Edits to a nanobody against a DUF4288 domain-containing protein

The chemical problem at this site was to cover exposed aromatic and methionine side chains, mostly on helices, while accommodating the charged groups scattered among them. The target was a DUF4288 domain-containing protein from an unclassified member of the Methylococcaceae, possibly a single domain of it. All structures and binding effects described here, however plausible, were computed rather than measured.

Target sequence: MVKHSEMLKIDGTYQIISAEAPVQLDNPVCDIDRETARQNALADAREDWGSDYSMVQYVLNKDMDAYDDICAMEKSAVYLEVLNEASSAWYPDFSMVKYSLEKDLEAYKDVQ

Starting nanobody sequence: QVQLVESGGGSVQAGGSLRLSCAASGSIDPRMPLGWFRQAPGKEREGVAALLVLYDYAYYANSVKGRFTVSLDNAKNTVYLQMNSLKPEDTALYYCAATYRPPSGIFGSESYDYWGQGTQVTVSA

Computed backbone of the complex, before any changes:
Amino acid sequence: MVKHSEMLKIDGTYQIISAEAPVQLDNPVCDIDRETARQNALADAREDWGSDYSMVQYVLNKDMDAYDDICAMEKSAVYLEVLNEASSAWYPDFSMVKYSLEKDLEAYKDVQ
Amino acid sequence: QVQLVESGGGSVQAGGSLRLSCAASGSIDPRMPLGWFRQAPGKEREGVAALLVLYDYAYYANSVKGRFTVSLDNAKNTVYLQMNSLKPEDTALYYCAATYRPPSGIFGSESYDYWGQGTQVTVSA
Repeated sequence: MVKHSEMLKIDGTYQIISAEAPVQLDNPVCDIDRETARQNALADAREDWGSDYSMVQYVLNKDMDAYDDICAMEKSAVYLEVLNEASSAWYPDFSMVKYSLEKDLEAYKDVQ
Repeated sequence: QVQLVESGGGSVQAGGSLRLSCAASGSIDPRMPLGWFRQAPGKEREGVAALLVLYDYAYYANSVKGRFTVSLDNAKNTVYLQMNSLKPEDTALYYCAATYRPPSGIFGSESYDYWGQGTQVTVSA
């Protein structure tokens, strides 16, 4: 007899619990408001570049461009699965989240 | 763990061009610079060019701006240094370098963890 299952996000990953609940897909990037995300990315850029303020600003701008690109993408189930893995590894480095997301989505398409 | 192998060095007359290659084996961190350094006899090693692949950003020493171009071929995992309008003062042993951590300065050689063995460039007057 086949049991019902649900999907629930635990520790940044989705788990199957019951089939009767709708799939609960959290977006670990886009569900965070842009200004909060920017402050997190700024702190991360400062950790990497310190007092090189021009590079901090450049990297932050690239990170926020990546945030916007991530959040403009089609939000399929595979997108959300891959994004959660990438965000778990790289948040709030949105440039790296986007890089990892796009590589893994491309690999997924290549094996279909 | 990465291994770097330079090639493309040689002798050329002033005003000439050379393209150096740096083939990388192993994992490269796209957040970290891939750099070119050089050392002339009796001088300190100096940074020449560096590429931040993730950010599509290139650095150049002032002495080579407009003459040298750094680039990456992702499919071949190879960094290139295109050197145009070469001068005798460009004569040096050229190294490529990589790191897994942010450098304290883009051309701070102490911040780079992995180095190739170098390729000689000689520019005659």

Numbering runs sequentially along each chain, not by an antibody scheme. At the start, the binder's CDR1 lay against target Trp90, Met96 and Tyr99. CDR2 stretched from target Trp49, Met55 and Tyr58 to Ser95, Met96 and Tyr99, while CDR3 touched target Asp48. Every edit was made in the binder.

Round 1. P30V/P33T replaced two CDR1 prolines. Pro30 had rested on target Met96 and Tyr99, whereas Pro33 had no lasting contact. Following these edits, predicted binding was enhanced, and both were kept. Val30 covered the same two residues, and Thr33 stayed off the target. Binder Tyr55 gained packing against target Tyr58, while binder Leu54 lost target Tyr99. Valine may have suited this nonpolar patch, or removing the prolines may have relaxed the loop.

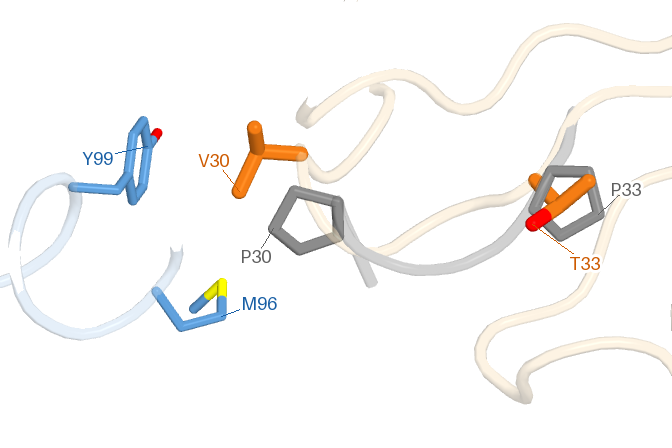
P30V/P33T is shown near target Met96 and Tyr99, with old side chains in gray, new ones in orange and target residues in blue. In every panel, a dashed line is a polar contact in that particular model; the discussion ignores those that don't recur across predictions.

Round 2. L54M/P102H changed Leu54 in CDR2, which lay on target Ser95 and Met96, and Pro102 in CDR3, which by then had no stable contact. The variant seemed, in the model, to bind less strongly than the best design so far and was discarded. It could not be placed reliably on the target, so its contacts offered no explanation.

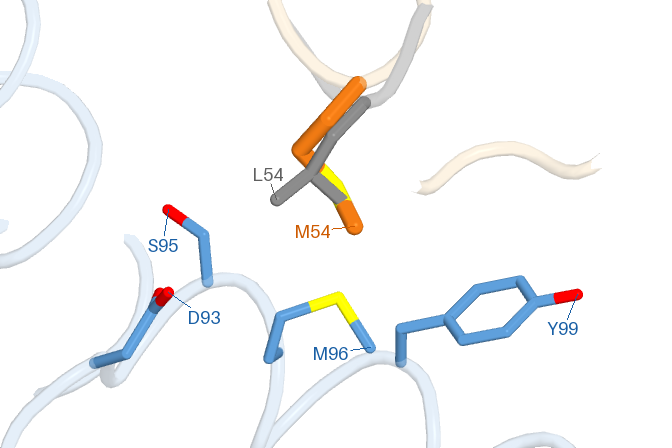
L54M is shown with target Asp93, Ser95, Met96 and Tyr99.

Round 3. P103E/F107L altered two CDR3 residues, neither in regular contact with the target. The binder ended up with better predicted binding, and both edits were carried forward. The new residues made no steady contact either, although binder Leu54 regained target Tyr99. Any benefit was probably indirect, perhaps through the shape of the loop.

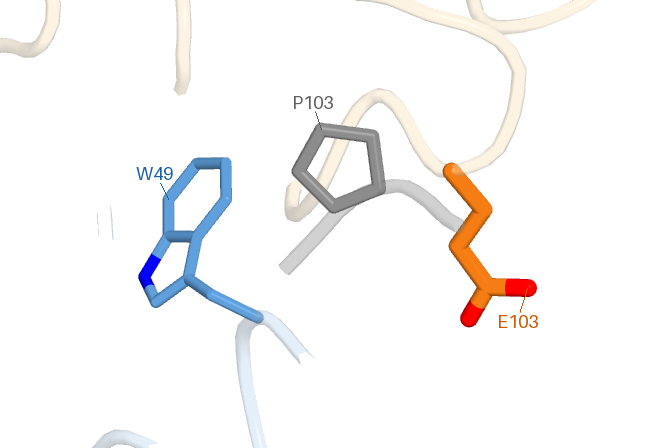
P103E is shown with target Trp49.

Round 4. R31N/Y57L replaced Arg31 in CDR1, which lay against target Trp90 and Met96, and Tyr57 in CDR2, which covered target Met55 and Tyr58. Modelled in complex, the variant appeared to bind about as well as the best design so far and was not adopted. Asn31 only grazed the arginine's partners, while Leu57 retained both of the tyrosine's. Neither original side chain seemed essential at this stage, unless opposing effects had cancelled.

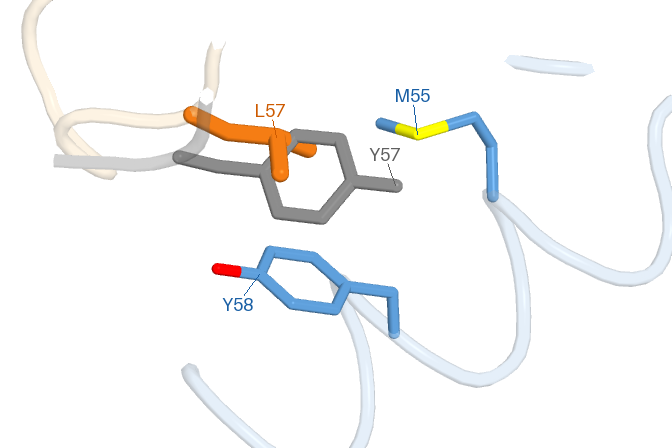
Y57L is shown with target Met55 and Tyr58.

Round 5. L54V/Y55F/Y57F/I106Y combined three CDR2 edits with one in CDR3. Leu54 had touched target Ser95, Met96 and Tyr99; Tyr55, target Tyr58, Val59, Lys62 and Ser95; and Tyr57, target Met55 and Tyr58. Ile106 had no consistent partner. Following these edits, predicted binding was greatly reduced, and the set was dropped. No dependable binding geometry emerged. Shortening the leucine and removing two hydroxyls may have unsettled CDR2, but the larger residue at 106 could also have contributed.

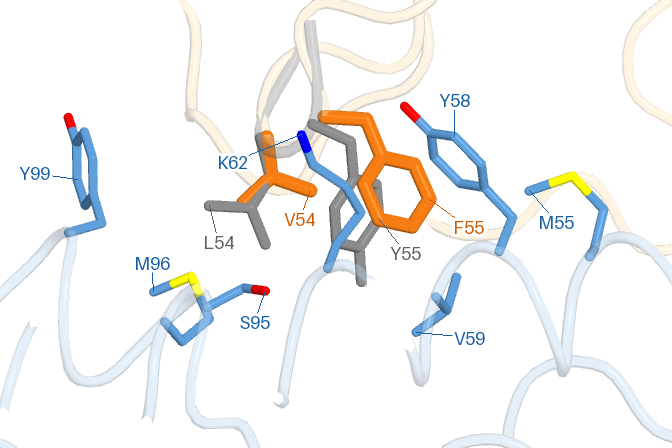
Y55F and L54V are laid onto the earlier design's pose, near target Tyr58, Val59, Lys62, Ser95 and Met96.

Round 6. V53P/P102L/S104P/G108D changed one CDR2 and three CDR3 residues, of which only Pro102 had a steady contact, with target Trp49. The variant seemed to bind far more strongly in the model and became the best design so far. Leu102 lay against target Asp48 and Trp49, and Pro104 against target Trp49 and Asp52, while Pro53 and Asp108 stayed clear. Binder Tyr55 and Asp56 gained backbone hydrogen bonds to target Tyr58, and Tyr55 also bonded to target Asp93. Lost were the packing of binder Leu54 on target Tyr99, that of binder Tyr55 on target Tyr58, and a salt bridge from binder Arg101 to target Asp48. Better nonpolar cover of the tryptophan and the new hydrogen bonds plausibly outweighed these losses, though no one edit could be credited.

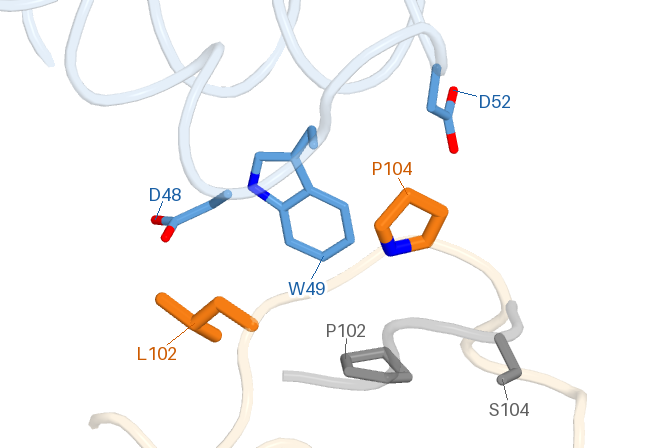
P102L and S104P are shown with target Asp48, Trp49 and Asp52, the old binder laid onto the new pose.

Round 7. L52F/L102I/P104F/I106R replaced four residues that all touched target Trp49. Leu102 also reached target Asp48, and Pro104 target Asp52. The binder ended up with much worse predicted binding, and the edits were set aside. Phe52 kept the tryptophan and added target Met55, but Ile102 lost Asp48 and Phe104 had no lasting contact. Arg106 left Trp49 for a salt bridge with target Asp52, a hydrogen bond to target Ser54 and packing on Met55. Binder Tyr55 lost its bond to target Asp93. The added polar contacts, which must compete with water, apparently did not make up for these losses.

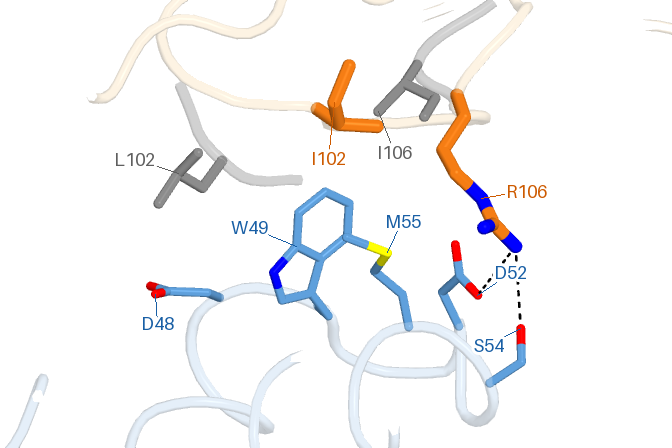
I106R and L102I are shown with target Asp48, Trp49, Asp52, Ser54 and Met55.

Round 8. L54G/L102V/E103D/I106Y involved both ends of the site. Leu54 had rested on target Ser95 and Met96, Leu102 on target Asp48 and Trp49, and Ile106 on Trp49, while Glu103 only brushed Asp48 and Trp49. Modelled with the target, the variant appeared a much weaker binder and was discarded. Its placement was too uncertain to read contacts from. Glycine and valine both removed nonpolar surface, a possible cause.

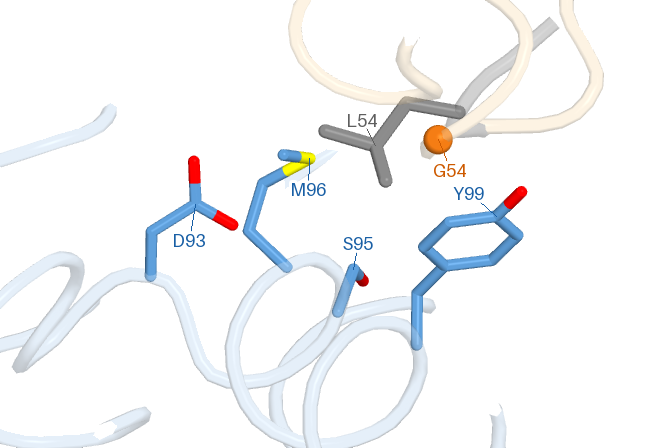
L54G is shown with target Asp93, Ser95, Met96 and Tyr99.

Round 9. D29P/A58T/I106L made one edit in each CDR. Asp29 and Ala58 had no steady contacts, and Ile106 lay on target Trp49. Following these edits, predicted binding was enhanced, and all three were retained. Leu106 stayed on the tryptophan, Pro29 and Thr58 remained off the target, and binder Arg31 gained a salt bridge with target Asp93. Proline may have steadied CDR1 in a shape that allowed this pairing, or leucine may have fitted the indole ring better.

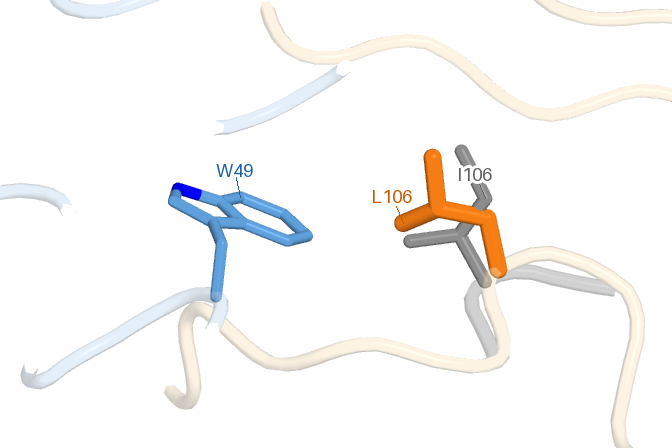
I106L is shown with target Trp49.

Round 10. V30T/Y57F added a hydroxyl at one position and removed one at another. Val30 had covered target Met96 and Tyr99, and Tyr57 target Met55 and Tyr58. The variant seemed, by prediction, to bind far less strongly than the best design so far and was not kept. Thr30 touched and hydrogen-bonded to Tyr99 but lost Met96, while Phe57 preserved both contacts. A polar group may have suited the methionine patch poorly, although a cost from losing the tyrosine hydroxyl could not be excluded.

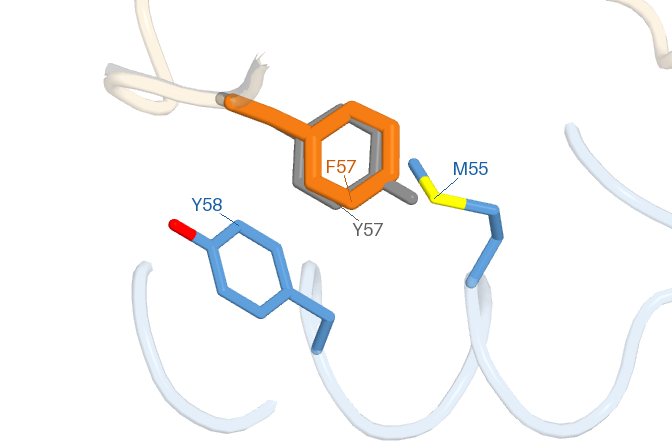
Y57F is shown with target Met55 and Tyr58.

Round 11. L54K/L102F replaced the leucine on target Ser95 and Met96 and the leucine on target Asp48. The binder ended up with far poorer predicted binding, and both leucines stayed. The model settled on no trustworthy arrangement. Burying a charge against methionine would be costly, and a rigid ring at 102 may have fitted badly, but both explanations remained conjecture.

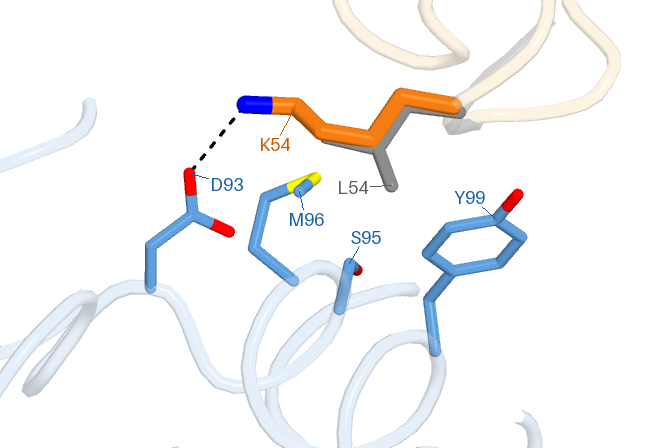
L54K is shown with target Asp93, Ser95, Met96 and Tyr99.

Round 12. D56N/L102E altered Asp56, which formed a backbone hydrogen bond with target Tyr58, and Leu102, which lay against target Asp48. In the modelled complex, the variant appeared a much weaker binder, and it was dropped. The binder shifted on the target, Asn56 scarcely reached Tyr58, and Glu102 sat close to Asp48. Repulsion between the two carboxylates was a likely contributor, alongside the lost hydrogen bond.

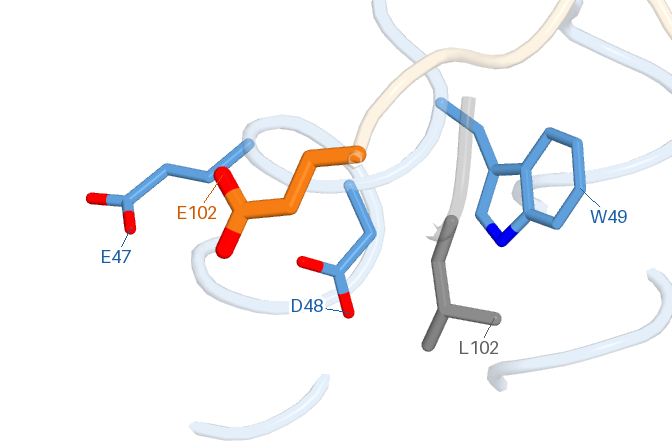
L102E is shown with target Glu47, Asp48 and Trp49.

Round 13. E103F/P104N/L106I was confined to CDR3. Pro104 and Leu106 had both rested on target Trp49, while Glu103 made only glancing contact with it and with target Asp48. Following these edits, predicted binding fell sharply, and none was kept. Phe103 and Asn104 had no stable contacts, Ile106 hardly touched Trp49, and binder Leu102 lost Asp48. Since isoleucine had packed well at 106 earlier, the other two edits may have loosened the whole loop.

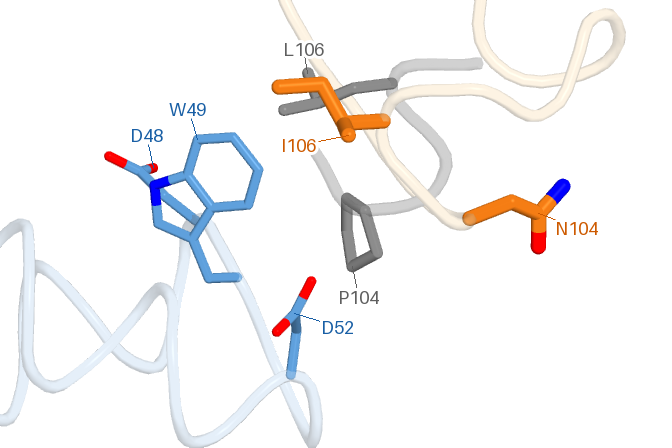
P104N and L106I are shown with target Asp48, Trp49 and Asp52.

Round 14. R31G/L52K replaced Arg31, which lay on target Trp90 and Met96 and paired with target Asp93, and Leu52, which touched target Trp49. The variant seemed to bind far less strongly in the model and was discarded. No reliable complex was obtained. Glycine could supply neither the arginine's packing nor its salt bridge, and lysine put a charge at a nonpolar contact, so either might have been responsible.

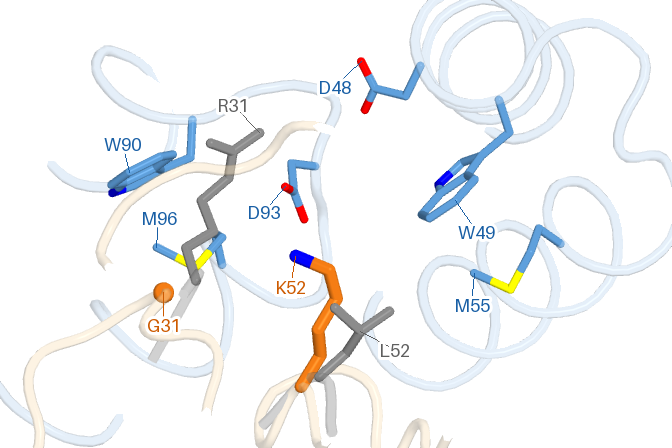
R31G and L52K are shown with target Trp49, Trp90, Asp93 and Met96.

Round 15. V30A/L54V/E103T shortened three side chains. Val30 had covered target Met96 and Tyr99, Leu54 had covered target Ser95 and Met96, and Glu103 had skimmed target Asp48 and Trp49. The binder ended up with much worse predicted binding, and the edits were not adopted. Ala30 lost Tyr99, whereas Val54 and Thr103 kept their predecessors' partners and binder Tyr55 gained packing on target Asp93. Thinner cover around Met96 and Tyr99 was a plausible cause, though the contacts changed little for so large a drop.

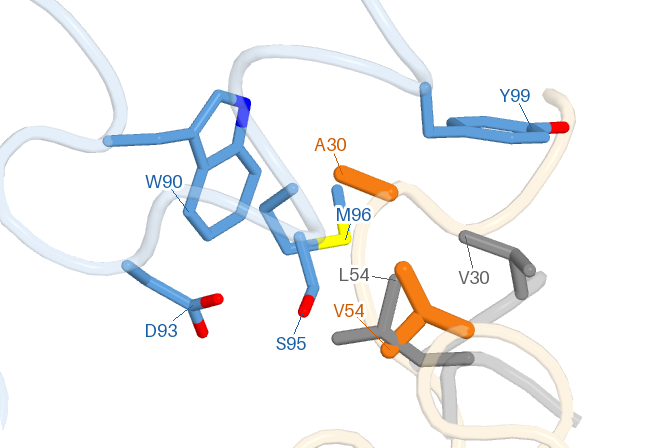
L54V and V30A are shown with target Ser95, Met96 and Tyr99.

Round 16. R31Y/Y57I changed Arg31, with its packing on target Trp90 and Met96 and its salt bridge to target Asp93, and Tyr57, which lay on target Met55 and Tyr58. Modelled with the target, the variant appeared a far weaker binder and was set aside. Its position could not be established. Loss of the arginine's charge, added ring bulk at 31, or isoleucine's branching near the backbone may have mattered, given that asparagine and leucine had been tolerated in round 4, before the salt bridge appeared.

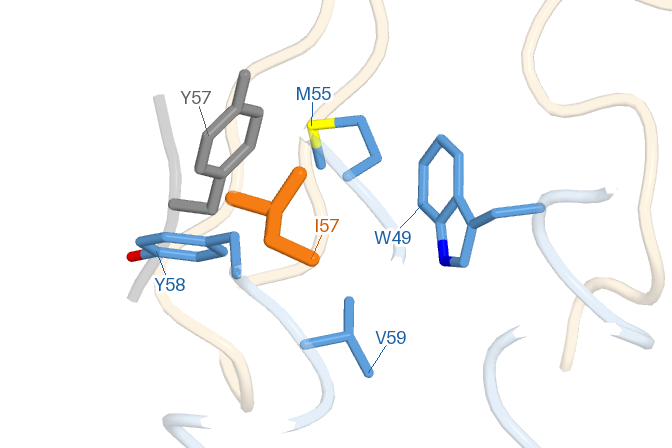
Y57I is shown with target Trp49, Met55, Tyr58 and Val59.

The best design overall came from round 9 and carried D29P/P30V/P33T/V53P/A58T/P102L/P103E/S104P/I106L/F107L/G108D. It was predicted to bind far better than the starting nanobody, with a confidently modelled interface.

Final nanobody sequence: QVQLVESGGGSVQAGGSLRLSCAASGSIPVRMTLGWFRQAPGKEREGVAALLPLYDYTYYANSVKGRFTVSLDNAKNTVYLQMNSLKPEDTALYYCAATYRLEPGLLDSESYDYWGQGTQVTVSA

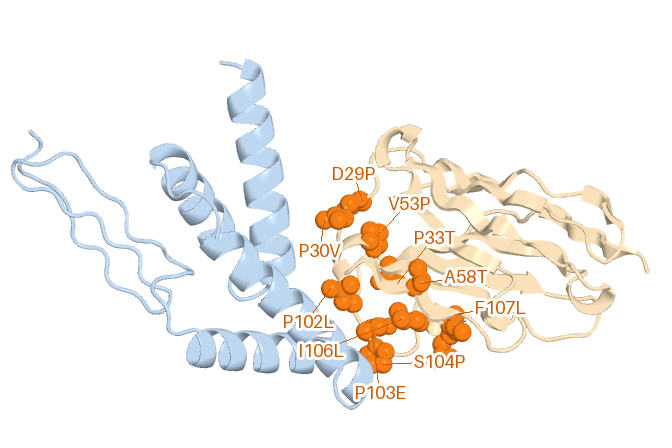
The whole final complex is shown with the target in pale blue, the binder in pale orange and the side chains that differ from the start as orange spheres.

Because edits always came in groups, the preferences at single positions remained inferences. Around target Trp49 and Asp48, the predictions favored moderately sized nonpolar side chains: binder Leu52, Pro104 and Leu106 on the tryptophan, and Leu102 against the aspartate. On the Met96 side, they favored binder Val30 and Leu54, together with Arg31, whose long chain lay on target Trp90 and Met96 while its charge met Asp93. Between these patches, they favored binder Tyr55, packed against target Val59, Lys62 and Ser95 and hydrogen-bonded to Asp93, with backbone hydrogen bonds from Tyr55 and Asp56 to target Tyr58. Binder Tyr57 covered target Met55 and Tyr58, although leucine had once been tolerated there.

The predictions disfavored variants with a smaller or polar residue at binder position 30, any tested replacement of Leu54, an acid at 102 beside target Asp48, or loss of Pro104. Variants with aromatic or positively charged residues at 52 or 106 also fared poorly, as did those lacking Arg31 once its salt bridge had formed. Overall, the predictions favored close nonpolar cover of both patches, and new polar contacts did not rescue variants that gave up that cover.